Side-chain replacements in a minibinder against Cas2

The target is the bacterial CRISPR-associated endoribonuclease Cas2.

Target sequence: MFWLVCYDIVDDRKRTKVEKILKGLGVRVQKSVFECPDLDERRLLKLMDDVERHIDQTEDSIRYYPICKACLDKVEWTGQGEKPMSGKCGYF

Starting binder sequence: PSVREKLREVLARVERLVEADPEEKASLNVRIAWREVFGYDQSAQPTLRRIAQFAWEAQRRLARQGYSEAEVNRRAAAELRGHIDEVRRELQ

Predicted starting complex, target first:
């Protein structure tokens, strides 16, 4: 399942720790946004558990958006960057 | 089923998950069990966070006491029984 992960983490050290976790699972596409193209439910739940150990529940936030293949194919962009999952799977 | 009944099922699933893999973190087992019982129902998210945080804090405390990872997770899951019973009483 493709997951878009967006965060707002105030403390720089905590943000760096969360970003290290996310780099193992996906690609940074914006300053505080990662695209995780292949997370099954178990790996998502582990990510959520790991992230919650590093953030402050009173001032930080993180959101996990599942994006189905049909909606992923409709993603549009402007400026720098590439379409999610472009070139890897073709058009199936 | 009521939230109180679902919490009893969550505890039972956590206990089975710990038996199946003692090396897996109790906080993650809470999340797995929660997803299996509540699915995507967000109405009890604060309760999930409370229970998962309790498990994480117990894991951290027990690890500082020198228990092995498997013992930490088993003991944290055992402490969850009392905590979940307390949460269930508060939901009356």
């Amino acid at each position: 399942m493709f997951w878009l992960v967006c965060y707002d983490i105030v403390d720089d050290r905590k943000r760096t720790k969360v970003e290290k976790i996310l780099k193992g699972l996906g690609v940074r596409v914006q300053k505080s946004v990662f695209e995780c193209p292949d997370l099954d439910e178990r790996r998502l739940l582990k990510l959520m558990d790991d992230v919650e150990r590093h953030i402050d529940q009173t001032e930080d936030s993180i959101r996990y958006y599942p994006i189905c293949k049909a909606c992923l194919d409709k993603v549009e962009w402007t400026g720098q960057g590439e379409k999610p999952m472009s070139g890897k799977c073709g058009y199936f | 089923p009521s939230v109180r009944e679902k919490l009893r099922e969550v505890l039972a699933r956590v206990e089975r998950l710990v038996e199946a893999d003692p090396e897996e973190k109790a906080s993650l087992n809470v999340r797995i069990a929660w997803r299996e019982v509540f699915g995507y129902d967000q109405s009890a998210q604060p309760t999930l966070r409370r229970i998962a945080q309790f498990a994480w804090e117990a894991q951290r405390r027990l690890a500082r006491q020198g228990y092995s990872e498997a013992e930490v997770n088993r003991r944290a899951a055992a402490e969850l029984r009392g905590h979940i019973d307390e949460v269930r009483r508060e939901l009356q």

Nothing here was measured: all structures and outcomes are computational predictions.

1. The I32L replacement seems to do nothing to predicted binding. Ile32, in the binder's second helix, rests against the target's Arg42, and leucine does the same. Either isomer can presumably cover the hydrocarbon part of the arginine side chain. The starting design remains the parent sequence.

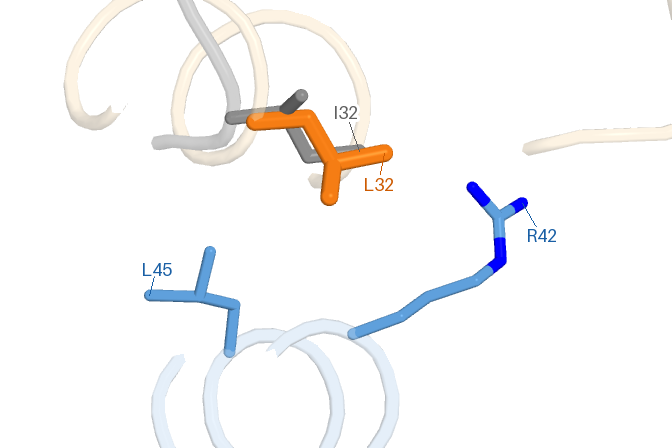
I32L beside target Arg42 and Leu45, with the old side chain gray, the new one orange and target residues blue. Throughout, dashed lines are the polar contacts of just the one model drawn; the text goes by what most predictions agree on, which may be fewer bonds.

2. With Q65E, predicted affinity holds. Position 65, in the binder's third helix, has no lasting contact with the target as glutamine or as glutamate, so the added charge probably has nothing to act on across the interface. Gln65 stays.

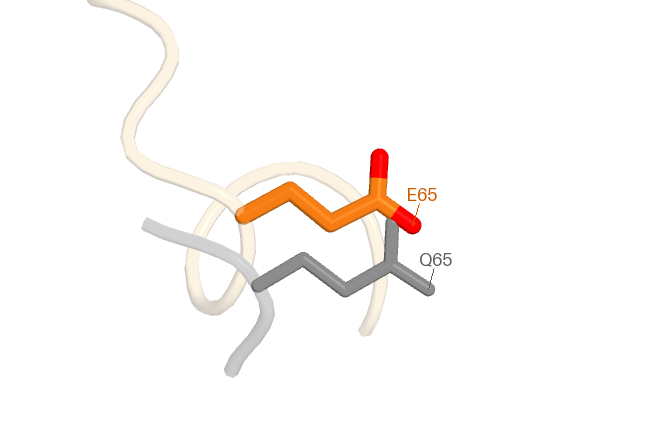
Q65E, with no target residue near enough to be drawn.

3. In the K25Q variant, predicted recognition of the target is far poorer than in the parent sequence. Lys25 sits in a binder loop, close to the like charge of the target's Arg53. Removing that repulsion might seem helpful, yet the glutamine variant cannot be placed on the target with confidence. The parent's contacts do not explain the loss, and Lys25 is retained.

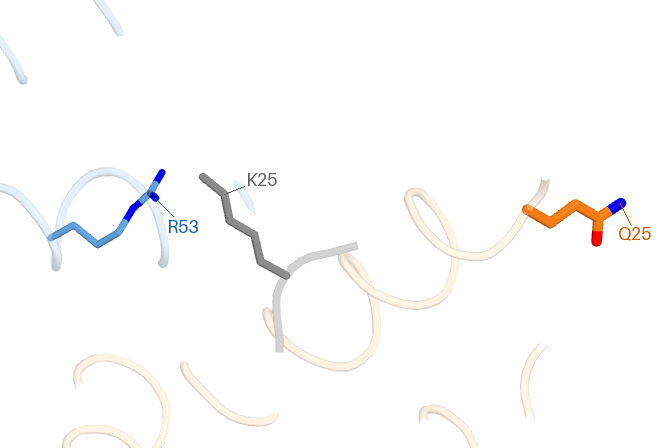
K25Q near target Arg53, with the variant laid onto the parent's pose.

4. Once N29H and E69K are introduced together, the modelled interaction strengthens. Neither position 29, in the binder's second helix, nor position 69, in its fourth, touches the target steadily before or after. Elsewhere, the binder's Asp21 gains a salt bridge to the target's Arg42. The effect may be indirect, and neither replacement can be credited alone. Both enter the parent sequence.

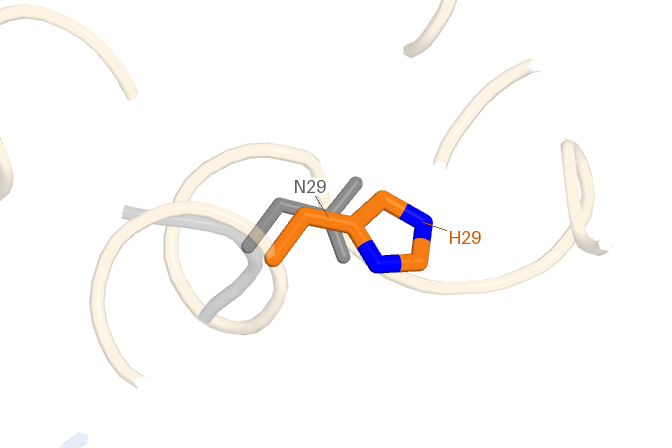
N29H, with no target residue within drawing range.

5. The predicted interface after I32Y is plausibly less stable. The tyrosine reaches the target's Leu45 as well as Arg42, but the binder's Leu28 shifts from Leu45 to the target's Asp49, and the binder's Asp21 loses its salt bridge to Arg42. The ring appears to unsettle its neighbors in a space that suits isoleucine or leucine. Ile32 stays.

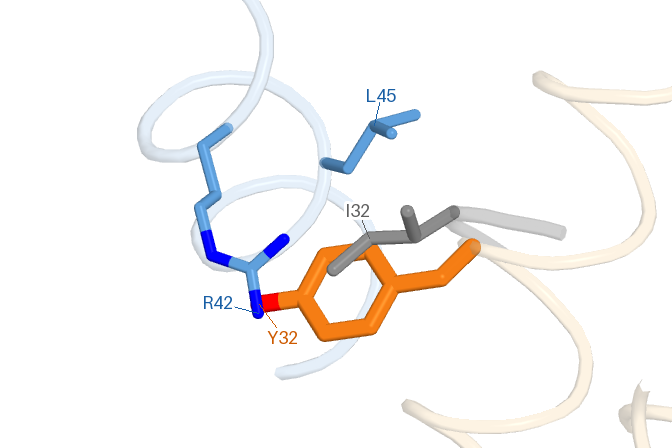
I32Y with target Arg42 and Leu45.

6. The R31I replacement seems to hurt predicted binding. Arg31, in the binder's second helix, lies against the target's Asp49 and forms salt bridges with Asp49 and Glu52. Isoleucine touches the target's Leu45 and Asp49 but cannot pair with a carboxylate. The binder's Arg49 picks up the target's Glu52 and Gln57, while other contacts with the target's Arg42, Lys46 and Arg53 lapse. This acidic patch probably needs the positive charge at position 31, and Arg31 is kept.

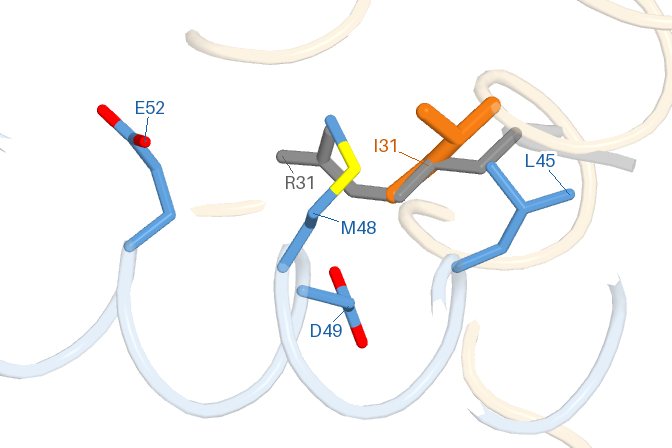
R31I among target Leu45, Met48, Asp49 and Glu52.

7. Despite the charge reversal in K25D, computed affinity is essentially unchanged. In the present parent, the binder's Lys25 pairs with the target's Asp49 and Asp50 while lying near the like charges of Lys46 and Arg53. Aspartate pairs instead with Lys46 and Arg53 and lies near the like charge of Asp49. This mixed surface apparently offers partners to either sign, which may be why both charged residues fare better than neutral glutamine. Lys25 remains.

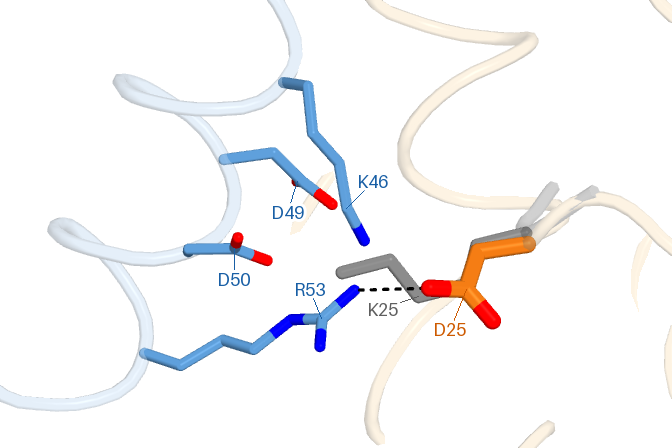
K25D facing target Lys46, Asp49, Asp50 and Arg53.

8. In the R35E variant, modelled recognition falls far below that of the parent sequence. Arg35, in the binder's second helix, packs against the target's Glu41 and Leu45 and forms a salt bridge with Glu41. With glutamate, no reliable binding arrangement emerges. The likely cause is the loss of that ion pair, perhaps compounded by repulsion from Glu41. The replacement is discarded.

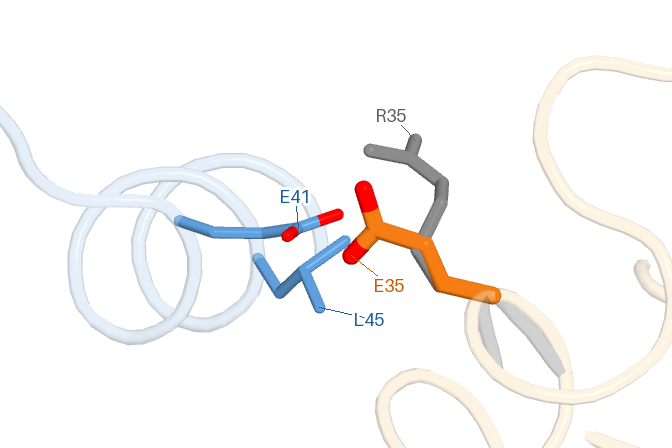
R35E near target Glu41 and Leu45, with the variant superimposed on the parent's pose.

9. Once Y40R is introduced, the predicted interaction grows stronger. This binder loop position only grazes the target's Glu41, as tyrosine or as arginine. A positive charge near that carboxylate may help at a distance, although no salt bridge appears. Elsewhere, the binder's Arg49 gains packing and a hydrogen bond with the target's Gln57, while the binder's Ile32 loosens from the target's Arg42. Arg40 joins the parent sequence.

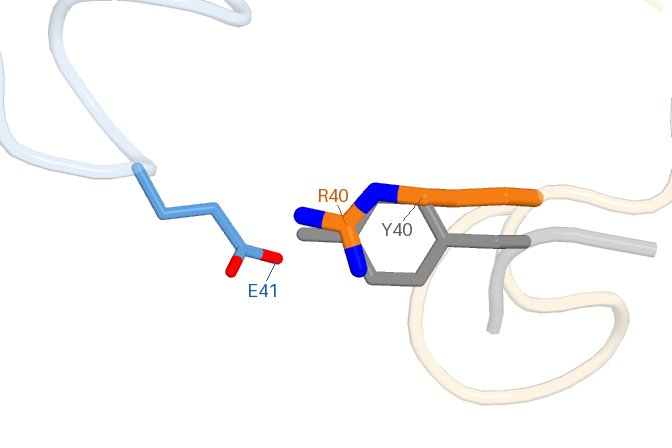
Y40R beside target Glu41.

10. The modelled interface after I32L, now in the updated parent, is plausibly as stable as before. Ile32 only brushes the target's Arg42 and Leu45 here, whereas leucine settles against both. The closer fit brings no evident gain, in agreement with variant 1, and Ile32 stays.

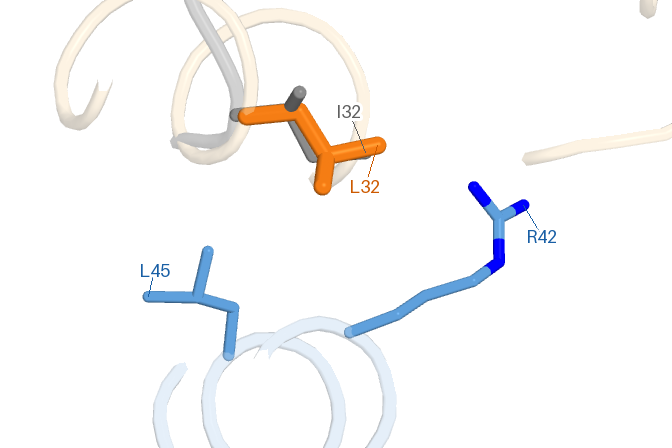
I32L with target Arg42 and Leu45.

11. The L28F replacement seems to hurt predicted binding severely. Leu28, in the binder's second helix, lies on the target's Leu45 and Lys46. Phenylalanine keeps these contacts and reaches the target's Arg42. The binder's Glu24, Lys25 and Arg31 also gain contacts with the target's Lys46, Asp49 and Met48, respectively. These additions do not account for the decline, though the ring may be too bulky for a good fit. Leu28 is retained.

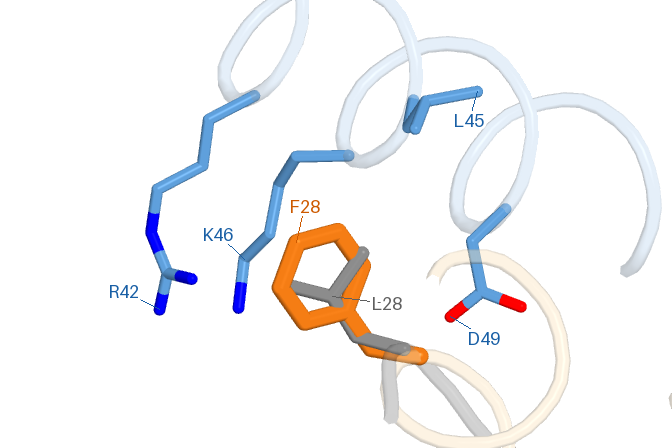
L28F among target Arg42, Leu45, Lys46 and Asp49.

12. As a result of R35M, predicted affinity drops sharply. Methionine preserves the packing against the target's Glu41 and Leu45 but cannot form the salt bridge, and the binder's Arg49 also releases the target's Gln57. Together with variant 8, this suggests that position 35 needs its positive charge and that a long, flexible side chain is not enough. Arg35 stays.

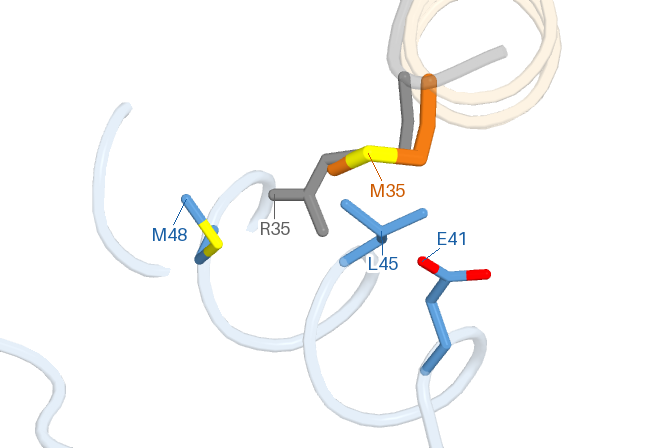
R35M with target Glu41, Leu45 and Met48.

13. In the S27E variant, computed recognition is much poorer than in the parent sequence. Ser27, in the binder's second helix, forms a hydrogen bond with the target's Asp49. The glutamate variant yields no dependable model of the complex. Exchanging a small hydroxyl donor for a longer, negative side chain probably both crowds and repels Asp49. Ser27 is kept.

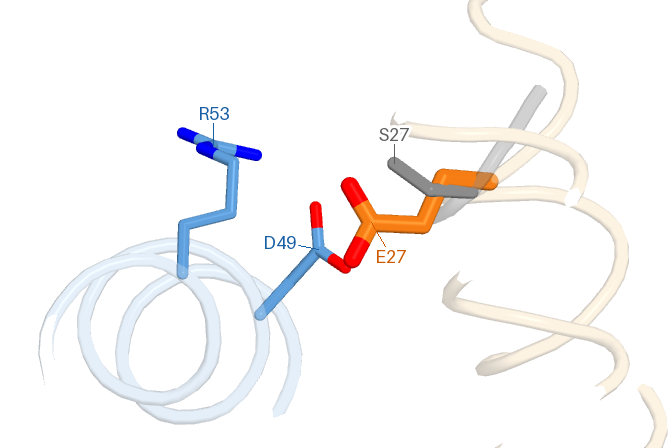
S27E near target Asp49 and Arg53, with the variant overlaid on the parent's pose.

14. Once E24K and R35I are introduced together, the predicted interaction weakens greatly. In the parent, the binder's loop residue Glu24 pairs with the target's Arg42, and Arg35 pairs with the target's Glu41. Neither new residue can sustain its ion pair, and the variant finds no convincing position on the target. The loss of Arg35 might suffice, given variants 8 and 12, so the cost of E24K is unknown. Neither replacement is adopted.

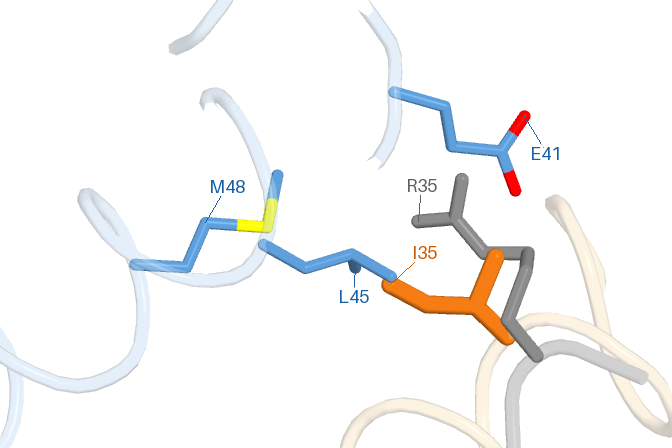
R35I near target Glu41, Leu45 and Met48, with the variant placed in the parent's pose.

15. The predicted interface after K25Y and I32V is plausibly far less stable. Tyr25 leans on the target's Arg53 but gives up the lysine's salt bridge to the target's Asp50. Val32, like isoleucine, only skims the target's Arg42 and Leu45. The binder's Asp21 and Arg49 lose contacts with the target's Arg42 and Glu52, although the binder's Arg31 reaches the target's Met48. The result fits a preference for charge at position 25, but the two effects cannot be separated. The parent is unchanged.

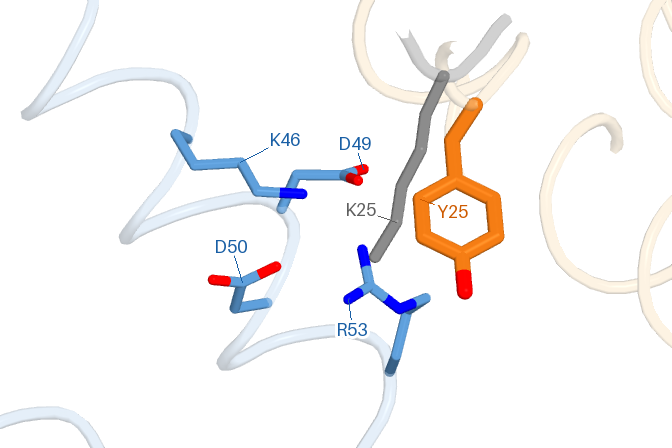
K25Y facing target Lys46, Asp49, Asp50 and Arg53.

16. The A52L replacement seems to help predicted binding. Ala52, in the binder's third helix, has no steady target contact, and leucine only just reaches the target's Asp49. Around it, the binder's Trp56 gains a hydrogen bond to Asp49, Arg31 packs against the target's Met48, and Ile32 returns to the target's Arg42, while the binder's Arg49 no longer rests on the target's Glu52. The larger side chain may act by bracing its neighbors. Leu52 enters the parent sequence.

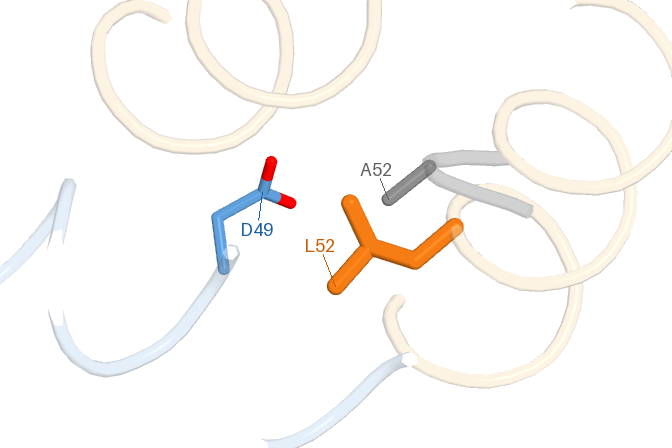
A52L beside target Asp49.

17. With R49H, expected affinity holds. The binder's Arg49, in the third helix, packs against the target's loop residue Gln57 and forms a hydrogen bond with it, and histidine reproduces both interactions. This neutral partner apparently accepts a polar side chain without a full positive charge. Arg49 stays.

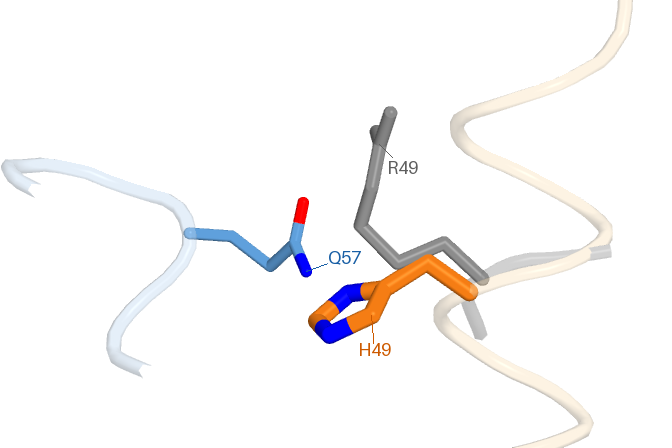
R49H beside target Gln57.

The best design overall is variant 16, which carries N29H, E69K, Y40R and A52L. Its modelled interface is confident, and it is predicted to bind far better than the starting design, although none of the new side chains makes a firm target contact.

Final binder sequence: PSVREKLREVLARVERLVEADPEEKASLHVRIAWREVFGRDQSAQPTLRRILQFAWEAQRRLARQGYSKAEVNRRAAAELRGHIDEVRRELQ

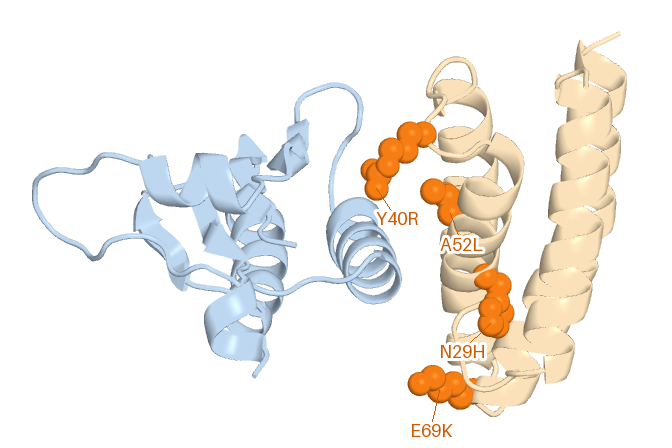
The final complex, with the target pale blue, the binder pale orange and side chains that differ from the start as orange spheres.

The predictions favor a binder that matches the charges along the target's helical stretch from Glu41 to Arg53, chiefly through its own second helix. They favor arginine at position 35 for the target's Glu41, arginine at 31 for Asp49 and Glu52, and a small hydrogen-bond donor, serine, at 27 for Asp49. Medium aliphatic side chains suit the surface between these charges: leucine at 28 on the target's Leu45 and Lys46, and isoleucine or leucine at 32 on Arg42.

Around this core, the models favor a charge of either sign at binder position 25, arginine at 40, leucine at 52, and arginine or histidine at 49 for the target's Gln57. The binder's Glu24 pairs with the target's Arg42, and its Trp56 engages Asp49, Glu52 and Arg53, though neither is tested alone. The predictions disfavor aromatic rings at 28 and 32, glutamate at 27, and loss of the positive charge at 31 or 35, even where nonpolar contact is preserved.